# Binder recognition of Photobacterium amidophosphoribosyltransferase

The target is amidophosphoribosyltransferase from Photobacterium.

Target sequence: MMPKNITAWLSRTSRKLLFRHCSLCQLPLEPNDDYWCKHCLNHFPSSPYCHRCGTSTFQNVEYCGLCLAEPPPWHRLYRLGEYQPPLQQLISQYKFGKKFWLAKPLARQLAKQIAEPAPLLLPVPLHRRRYWQRGFNQSHYLALVLAKELGSDVNHHVLKRRRHTPAQKALTKQQRKSNLANAFSIQNIALPEHVAIVDDVVTTGTTVSLLTQLLLRKGVKKVDIIAVCHTEKPM

Starting binder sequence: MNENLRRAAIEILIEMYEFIRETDEPEKYAPRVEQAFSYMADDFFDEEDIEEIREILERFASGGLDPDEVISLLRRML

Here is the predicted structure of the unmutated complex.
Amino acid sequence: MMPKNITAWLSRTSRKLLFRHCSLCQLPLEPNDDYWCKHCLNHFPSSPYCHRCGTSTFQNVEYCGLCLAEPPPWHRLYRLGEYQPPLQQLISQYKFGKKFWLAKPLARQLAKQIAEPAPLLLPVPLHRRRYWQRGFNQSHYLALVLAKELGSDVNHHVLKRRRHTPAQKALTKQQRKSNLANAFSIQNIALPEHVAIVDDVVTTGTTVSLLTQLLLRKGVKKVDIIAVCHTEKPM
Amino acid sequence: MNENLRRAAIEILIEMYEFIRETDEPEKYAPRVEQAFSYMADDFFDEEDIEEIREILERFASGGLDPDEVISLLRRML
């Protein structure tokens, strides 16, 4: 019926299966796997991209044609992939689903691409209204975990978002666009020559471009962008 | 343990309580701080820090501290 050999066998097998499962497909993980099995990692929408702007390209390039014509102010952009499944769902779960543990495996995958990390990581400041929806700054927590993987530091006080006044809220869209240069400020402290801005998703790059320009005016020489995803579509 | 990253981790907790101070729904967001702390603890804090932070979070959850008091206690750890 059920000899003690069967019970011992089930205990050993059950311990391996019960302790670690892929957070995407629910199948058992191999001993060296992190949070995701190799199959799910291979389905990440990673593709060759322009290492300057983050746009998907046929082959990995330092500059795409658009960047050659009009280079962004930052040095390099690092991404895991396009804003598509499964990365799209993972980012949504991280932002809105209270799955803080996702920052660690996402940061580990990002860190593999970054050979020359900046010594200081600067999270994009979250608008106050988005705090009401989320309860924390996703870019700050991602930057903390990423800094541990890279051997870098984090300072979330350097990049600040200014509050809108009632007069600024009355502005037209075009007037607000010209006031975007005043949407952010930089803390007046000494900064290393090489820094990186951390965000979860980069779209048009307007925010990171403004922040980069502010940092360059403060004497920073090289600014990298680190994001989980890049997409050309507004979110 | 990296002191700069330890300080950055404490500042994330402070930032979350600054949000809780301003929200109408503090009970909704207090469990998120506890979860974030649980995922940070072994990577960024030593055992003394873990025990001190856990006590602060427990006192907040029981109503023994308000958000300003929590923020003050956490800042003293920086």

All structures and binding effects described here are computed predictions, not measurements.

## 1. N4R/R32Y

The starting binder is the first template. Its N4 hydrogen-bonds to target D153, while R32 lies against the like-charged target K98. The N4R/R32Y variant's affinity is estimated to be lower than the template's.

R4 forms a salt bridge with D153, and Y32 adds packing on target F100, G135 and F136. Losses elsewhere, including binder E11's hydrogen bond to target H156, may outweigh these gains.

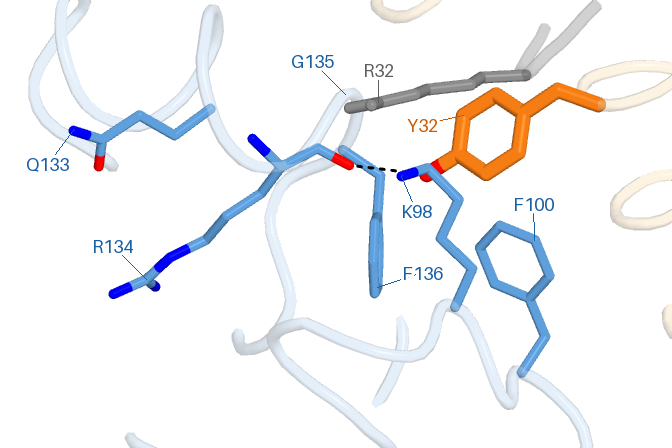
R32Y beside target K98, F100, G135 and F136, with the old side chain gray, the new one orange and the target blue. The close-ups each come from a single predicted structure, whose polar contacts are dashed; the text follows the consensus of the predictions, so the two can differ.

## 2. N4D/I12L

N4 changes along with I12, which packs against target H140, Y141 and L144. With N4D/I12L, we expect much looser binding.

L12 keeps the same partners, but D4 puts a negative charge beside target D153. Repulsion is a plausible cause, though leucine's different branching may contribute.

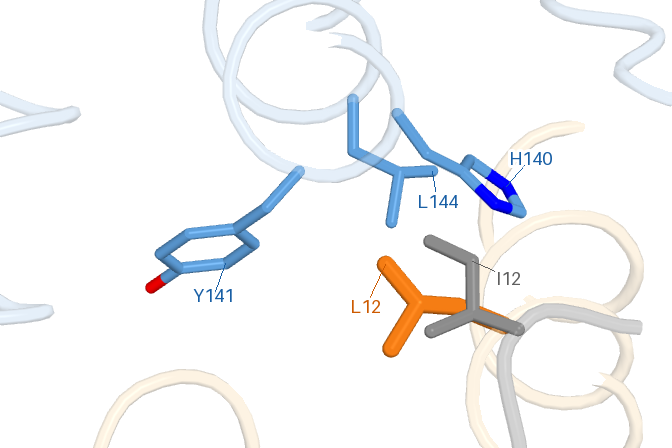
I12L beside target H140, Y141 and L144.

## 3. Y29R/A36L

Binder Y29 hydrogen-bonds to the backbone of target W132, and A36 touches target F100. Predicted binding after Y29R/A36L is better than the template's, and this variant becomes the template.

R29 makes no lasting contact, while L36 reaches both F100 and target Y141. Fuller hydrophobic packing between these rings may explain the gain, although neither change is tested alone.

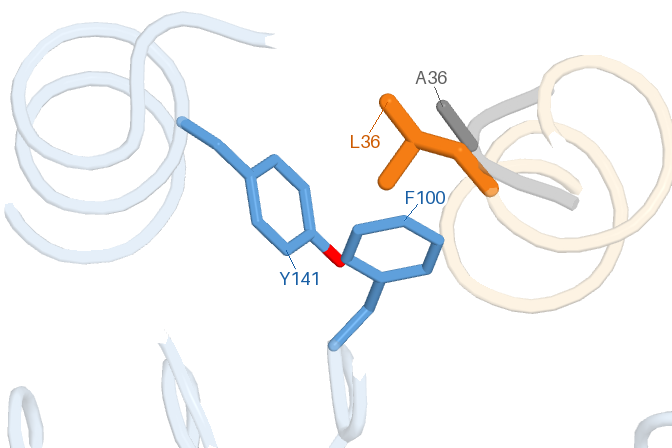
A36L beside target F100 and Y141.

## 4. F44L/E51Y

Binder F44 rests on target L144 and K148, whereas E51 has no steady partner. The modelled interaction with the F44L/E51Y variant suffers badly.

L44 keeps only L144, and Y51 finds no partner either. The smaller leucine probably leaves the hydrocarbon stem of K148 less well covered.

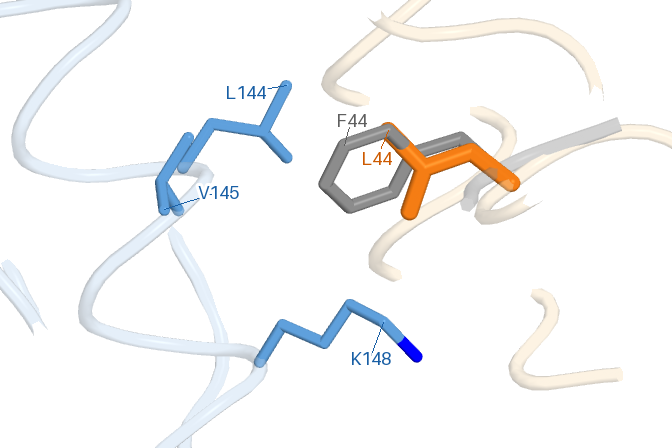
F44L beside target L144, V145 and K148.

## 5. Q35M/Y39I

On the binder's second helix, Q35 touches target F100, and Y39 touches both F100 and W101. The Q35M/Y39I variant is predicted to bind about as well, and the template stays.

Both new side chains keep the old partners, suggesting that this aromatic patch does not strictly require a ring at binder position 39.

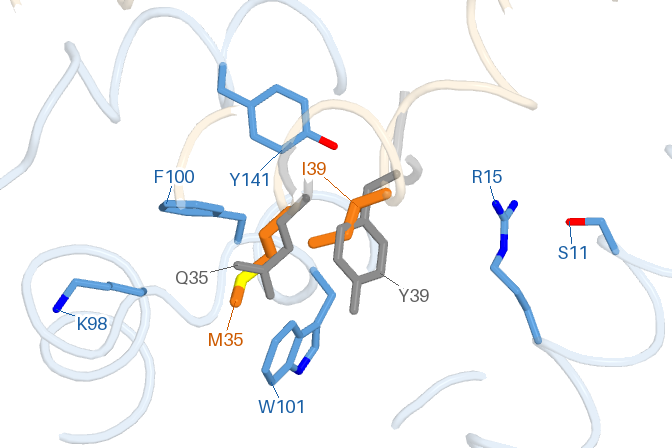
Y39I and Q35M near target K98, F100, W101 and Y141.

## 6. E22R/D43R

Binder E22 forms a salt bridge with target R128, and D43 forms one with target K104. The E22R/D43R variant's estimated affinity falls far below the template's.

The binder shifts, with R22 against target W132 and R43 close to the positive K104. Losing both bridges while bringing like charges together offers a likely explanation.

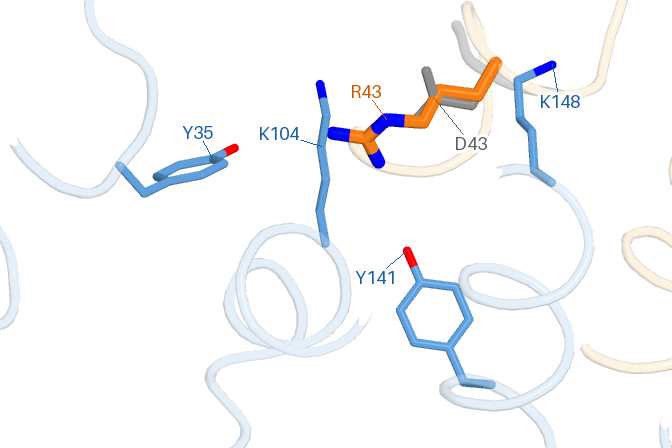
D43R near target K104, Y141 and K148.

## 7. L5F/E47D

Binder L5 packs on target L144, A147 and K148, while E47 makes no steady contact. If we introduce L5F/E47D, the prediction is much looser binding.

F5 keeps those partners and adds target S152, and D47 remains unengaged. The contacts do not explain the decline.

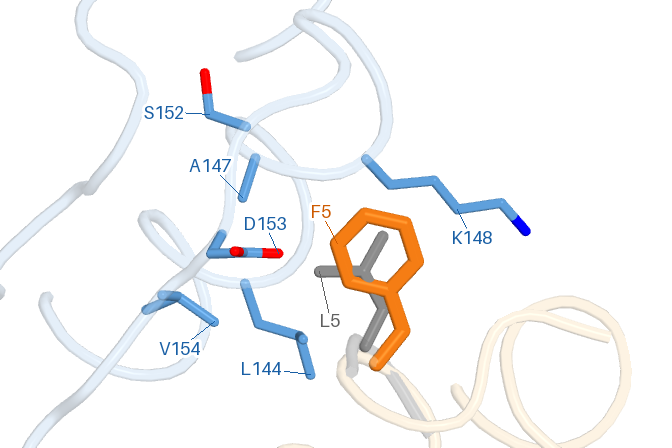
L5F beside target L144, A147, K148 and S152.

## 8. L5Q/E51R

The same leucine changes together with E51, which has no partner on the third helix. Computed binding after L5Q/E51R is worse than the template's.

Q5 hydrogen-bonds to the backbone of target A147 and S152 but loses L144, and R51 stays unengaged. Since phenylalanine also fares poorly, the site may prefer a nonpolar side chain of leucine's size.

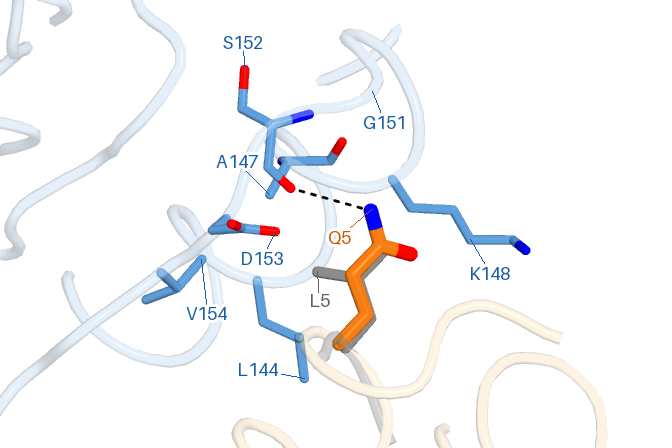
L5Q beside target L144, A147, K148 and S152.

## 9. E22R/Q35E

In the template, E22 pairs with target R128 and Q35 touches target F100. With E22R/Q35E, the predicted interaction benefits, and this variant becomes the template.

R22 only grazes target G135 and F136, and E35 has no steady contact. The gain probably comes from a shift of the whole binder: its M16, F19 and I20 now meet F100, and its D24 forms a salt bridge with target K98. E22R is thus compatible with improvement, which casts suspicion on D43R in step 6.

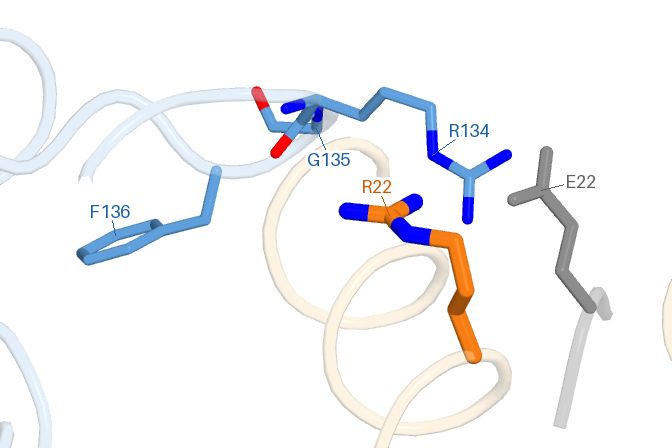
E22R near target R134, G135 and F136, with the old binder laid onto the new pose.

## 10. A9M/Y39E

In the new pose, binder A9 touches target L144, and Y39 touches target W101. The A9M/Y39E variant is expected to bind far worse.

M9 adds target Y141, and E39 forms a salt bridge with target K104, but binder F19 loses F100 and binder E15 loses its hydrogen bond to target H140. The new contacts may come at the expense of the first helix's fit.

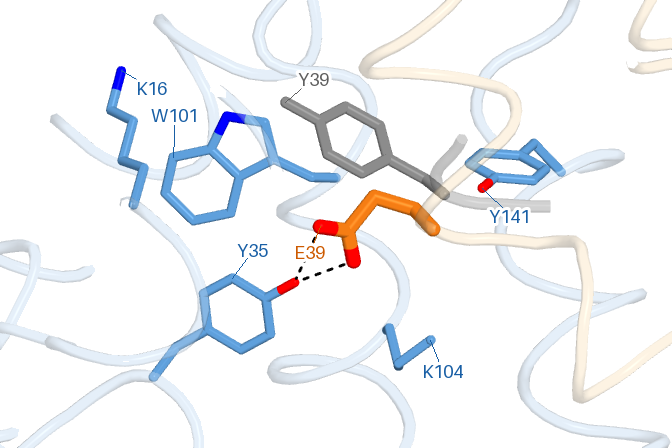
Y39E near target Y35, W101 and K104.

## 11. F19L/E58K

Binder F19 packs on target K98, F100 and F136, while E58 has no steady partner. The affinity computed for F19L/E58K is lower than the template's.

The binder moves, leaving L19 on target Y131 and G135 and binder M16 off F100. K58 remains unengaged. The aromatic ring at position 19 may help hold the template's pose.

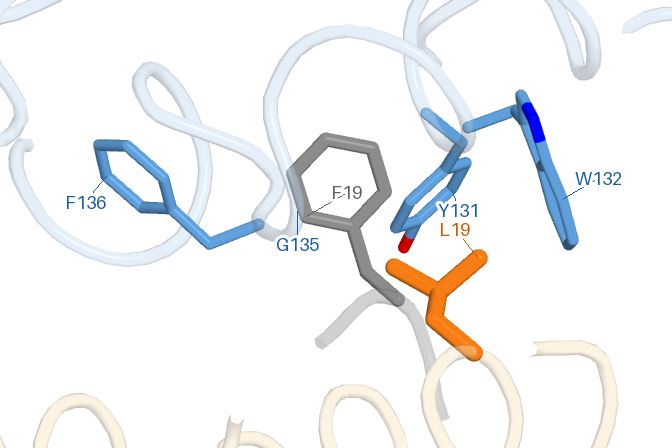
F19L near target Y131, G135 and F136, with the old binder laid onto the new pose.

## 12. L36W/D43Q

Binder L36 touches target F100, and D43 pairs with target K104 while packing on K148. With L36W/D43Q, the model gives much looser binding.

The pose shifts, and W36 touches F100 and target Y141. Q43 keeps only a backbone hydrogen bond to K148. As in step 6, losing the salt bridge probably matters, though tryptophan's bulk may also displace the binder.

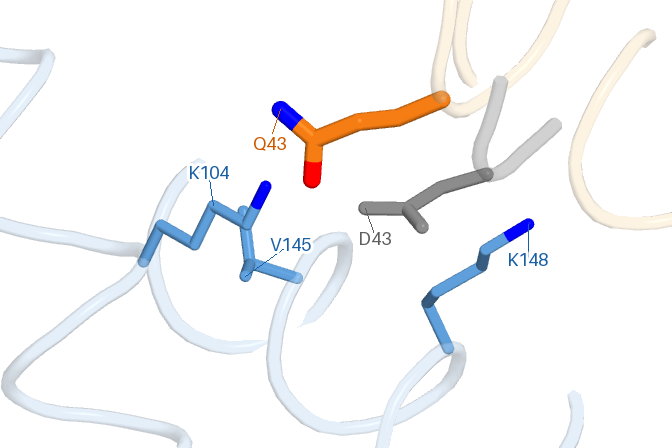
D43Q near target K104, V145 and K148.

## 13. I20V/F44Y

Binder I20 reaches target F100, and F44 covers target L144 and K148. Binding after I20V/F44Y is predicted to be worse than the template's.

The shorter V20 loses its contact, while Y44 keeps its partners and adds a hydrogen bond to the L144 backbone. That bond apparently cannot offset the packing lost along the first helix.

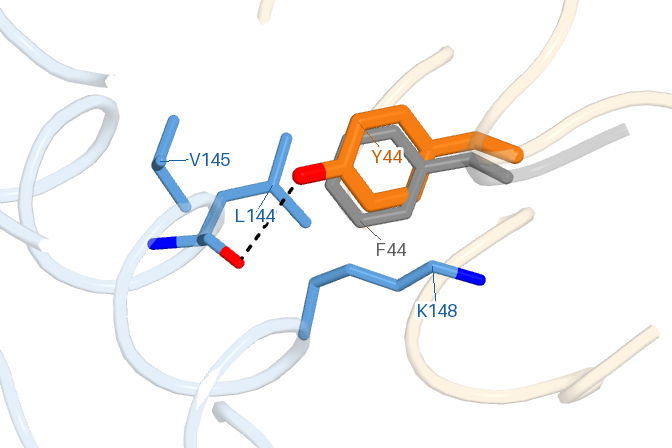
F44Y beside target L144, V145 and K148.

## 14. M16A/Y39H

Binder M16 lies among target F100, F136 and Y141, with binder Y39 on target W101. The computed interaction with the M16A/Y39H variant suffers.

The binder shifts, and H39 touches F100 and W101, but A16 merely brushes target Y131. Alanine is probably too small to fill the space among the three rings.

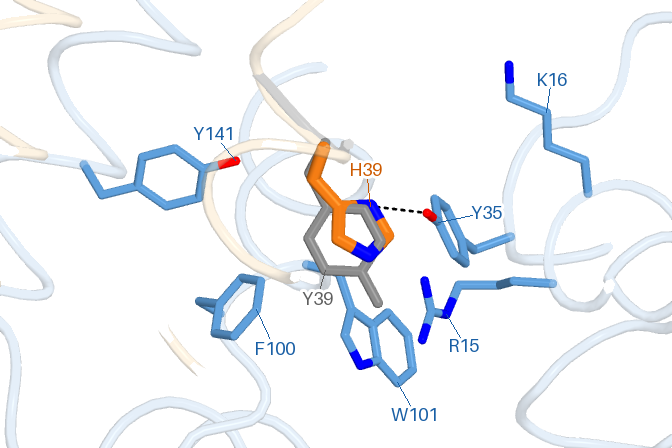
Y39H near target F100, W101 and Y141.

## 15. I20E/R32F

Binder I20 packs on target F100, and R32 still lies beside the positive target K98. The I20E/R32F variant is predicted to bind worse.

F32 touches K98, F100 and target F136, but E20 makes no steady contact, and in the shifted pose binder N4 loses its hydrogen bond to target D153. Like valine, glutamate may be unable to replace isoleucine's packing.

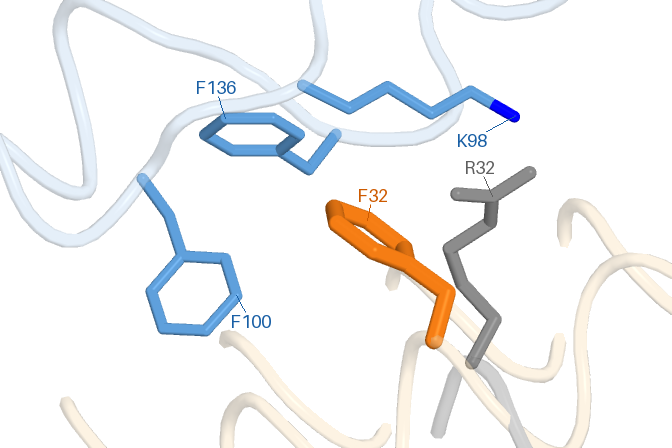
R32F near target K98, F100 and F136, with the old binder laid onto the new pose.

## 16. E11R/Y39M

Binder E11 hydrogen-bonds to target H156 and H157, and Y39 rests on target W101. The E11R/Y39M variant's affinity is estimated to be far below the template's.

M39 adds packing on target F100 and Y141, while R11 touches H156 but loses both hydrogen bonds. Arginine cannot accept hydrogen bonds as a carboxylate does, which may account for the drop.

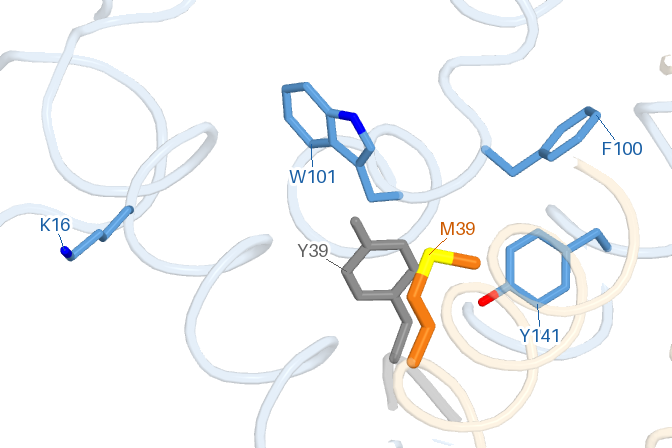
Y39M near target F100, W101 and Y141.

## 17. N4Q/R32S

Binder N4 hydrogen-bonds to target D153, and R32 packs on target K98. If we introduce N4Q/R32S, we expect much looser binding.

The pose shifts, Q4 touches D153 without the hydrogen bond, and S32 has no steady partner. Asparagine's exact reach may matter, and removing the like charge beside K98 brings no evident relief.

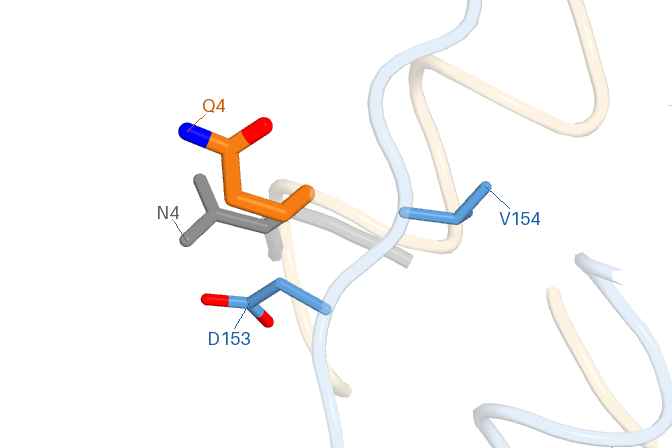
N4Q beside target D153 and V154.

## What the target wants from a binder

The best design comes from step 9. It carries E22R/Y29R/Q35E/A36L and is predicted to bind far better than the starting binder, with a confidently modelled interface.

Final binder sequence: MNENLRRAAIEILIEMYEFIRRTDEPEKRAPRVEELFSYMADDFFDEEDIEEIREILERFASGGLDPDEVISLLRRML

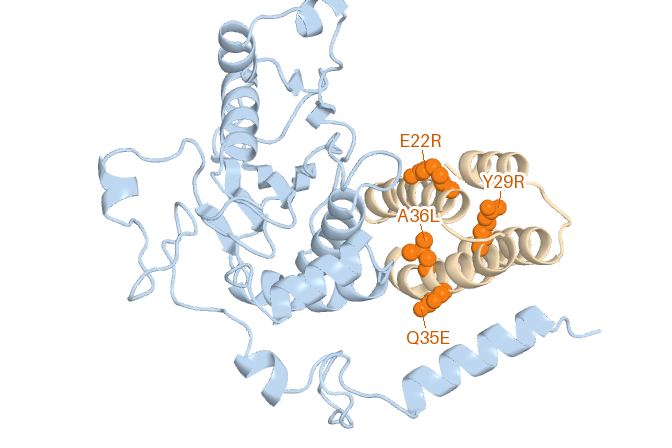
The final complex, with the target pale blue, the binder pale orange and the side chains that differ from the start as orange spheres.

Because the changes come in pairs, preferences at single positions remain inferences. The predictions favor a hydrophobic core, with binder M16, F19, I20, L36 and M40 on the patch formed by target F100, F136 and Y141. Binder A9, I12 and F44 cover target L144, and L5 joins F44 on K148. Binder Y39 meets target W101, although isoleucine appears tolerable there in the earlier pose.

Around this core, the predictions favor acidic binder residues: D43 for target K104, D24 for K98, E11 for H156 and H157, and E15 for H140. They also favor asparagine at binder position 4, facing target D153.

They argue against shrinking binder residues 16, 19, 20 or 44, enlarging 5 or 36, and removing the acids at 11 or 43. Extra local contacts, such as those of an aromatic ring at 32, are no guarantee of a predicted gain when the rest of the interface loses its fit.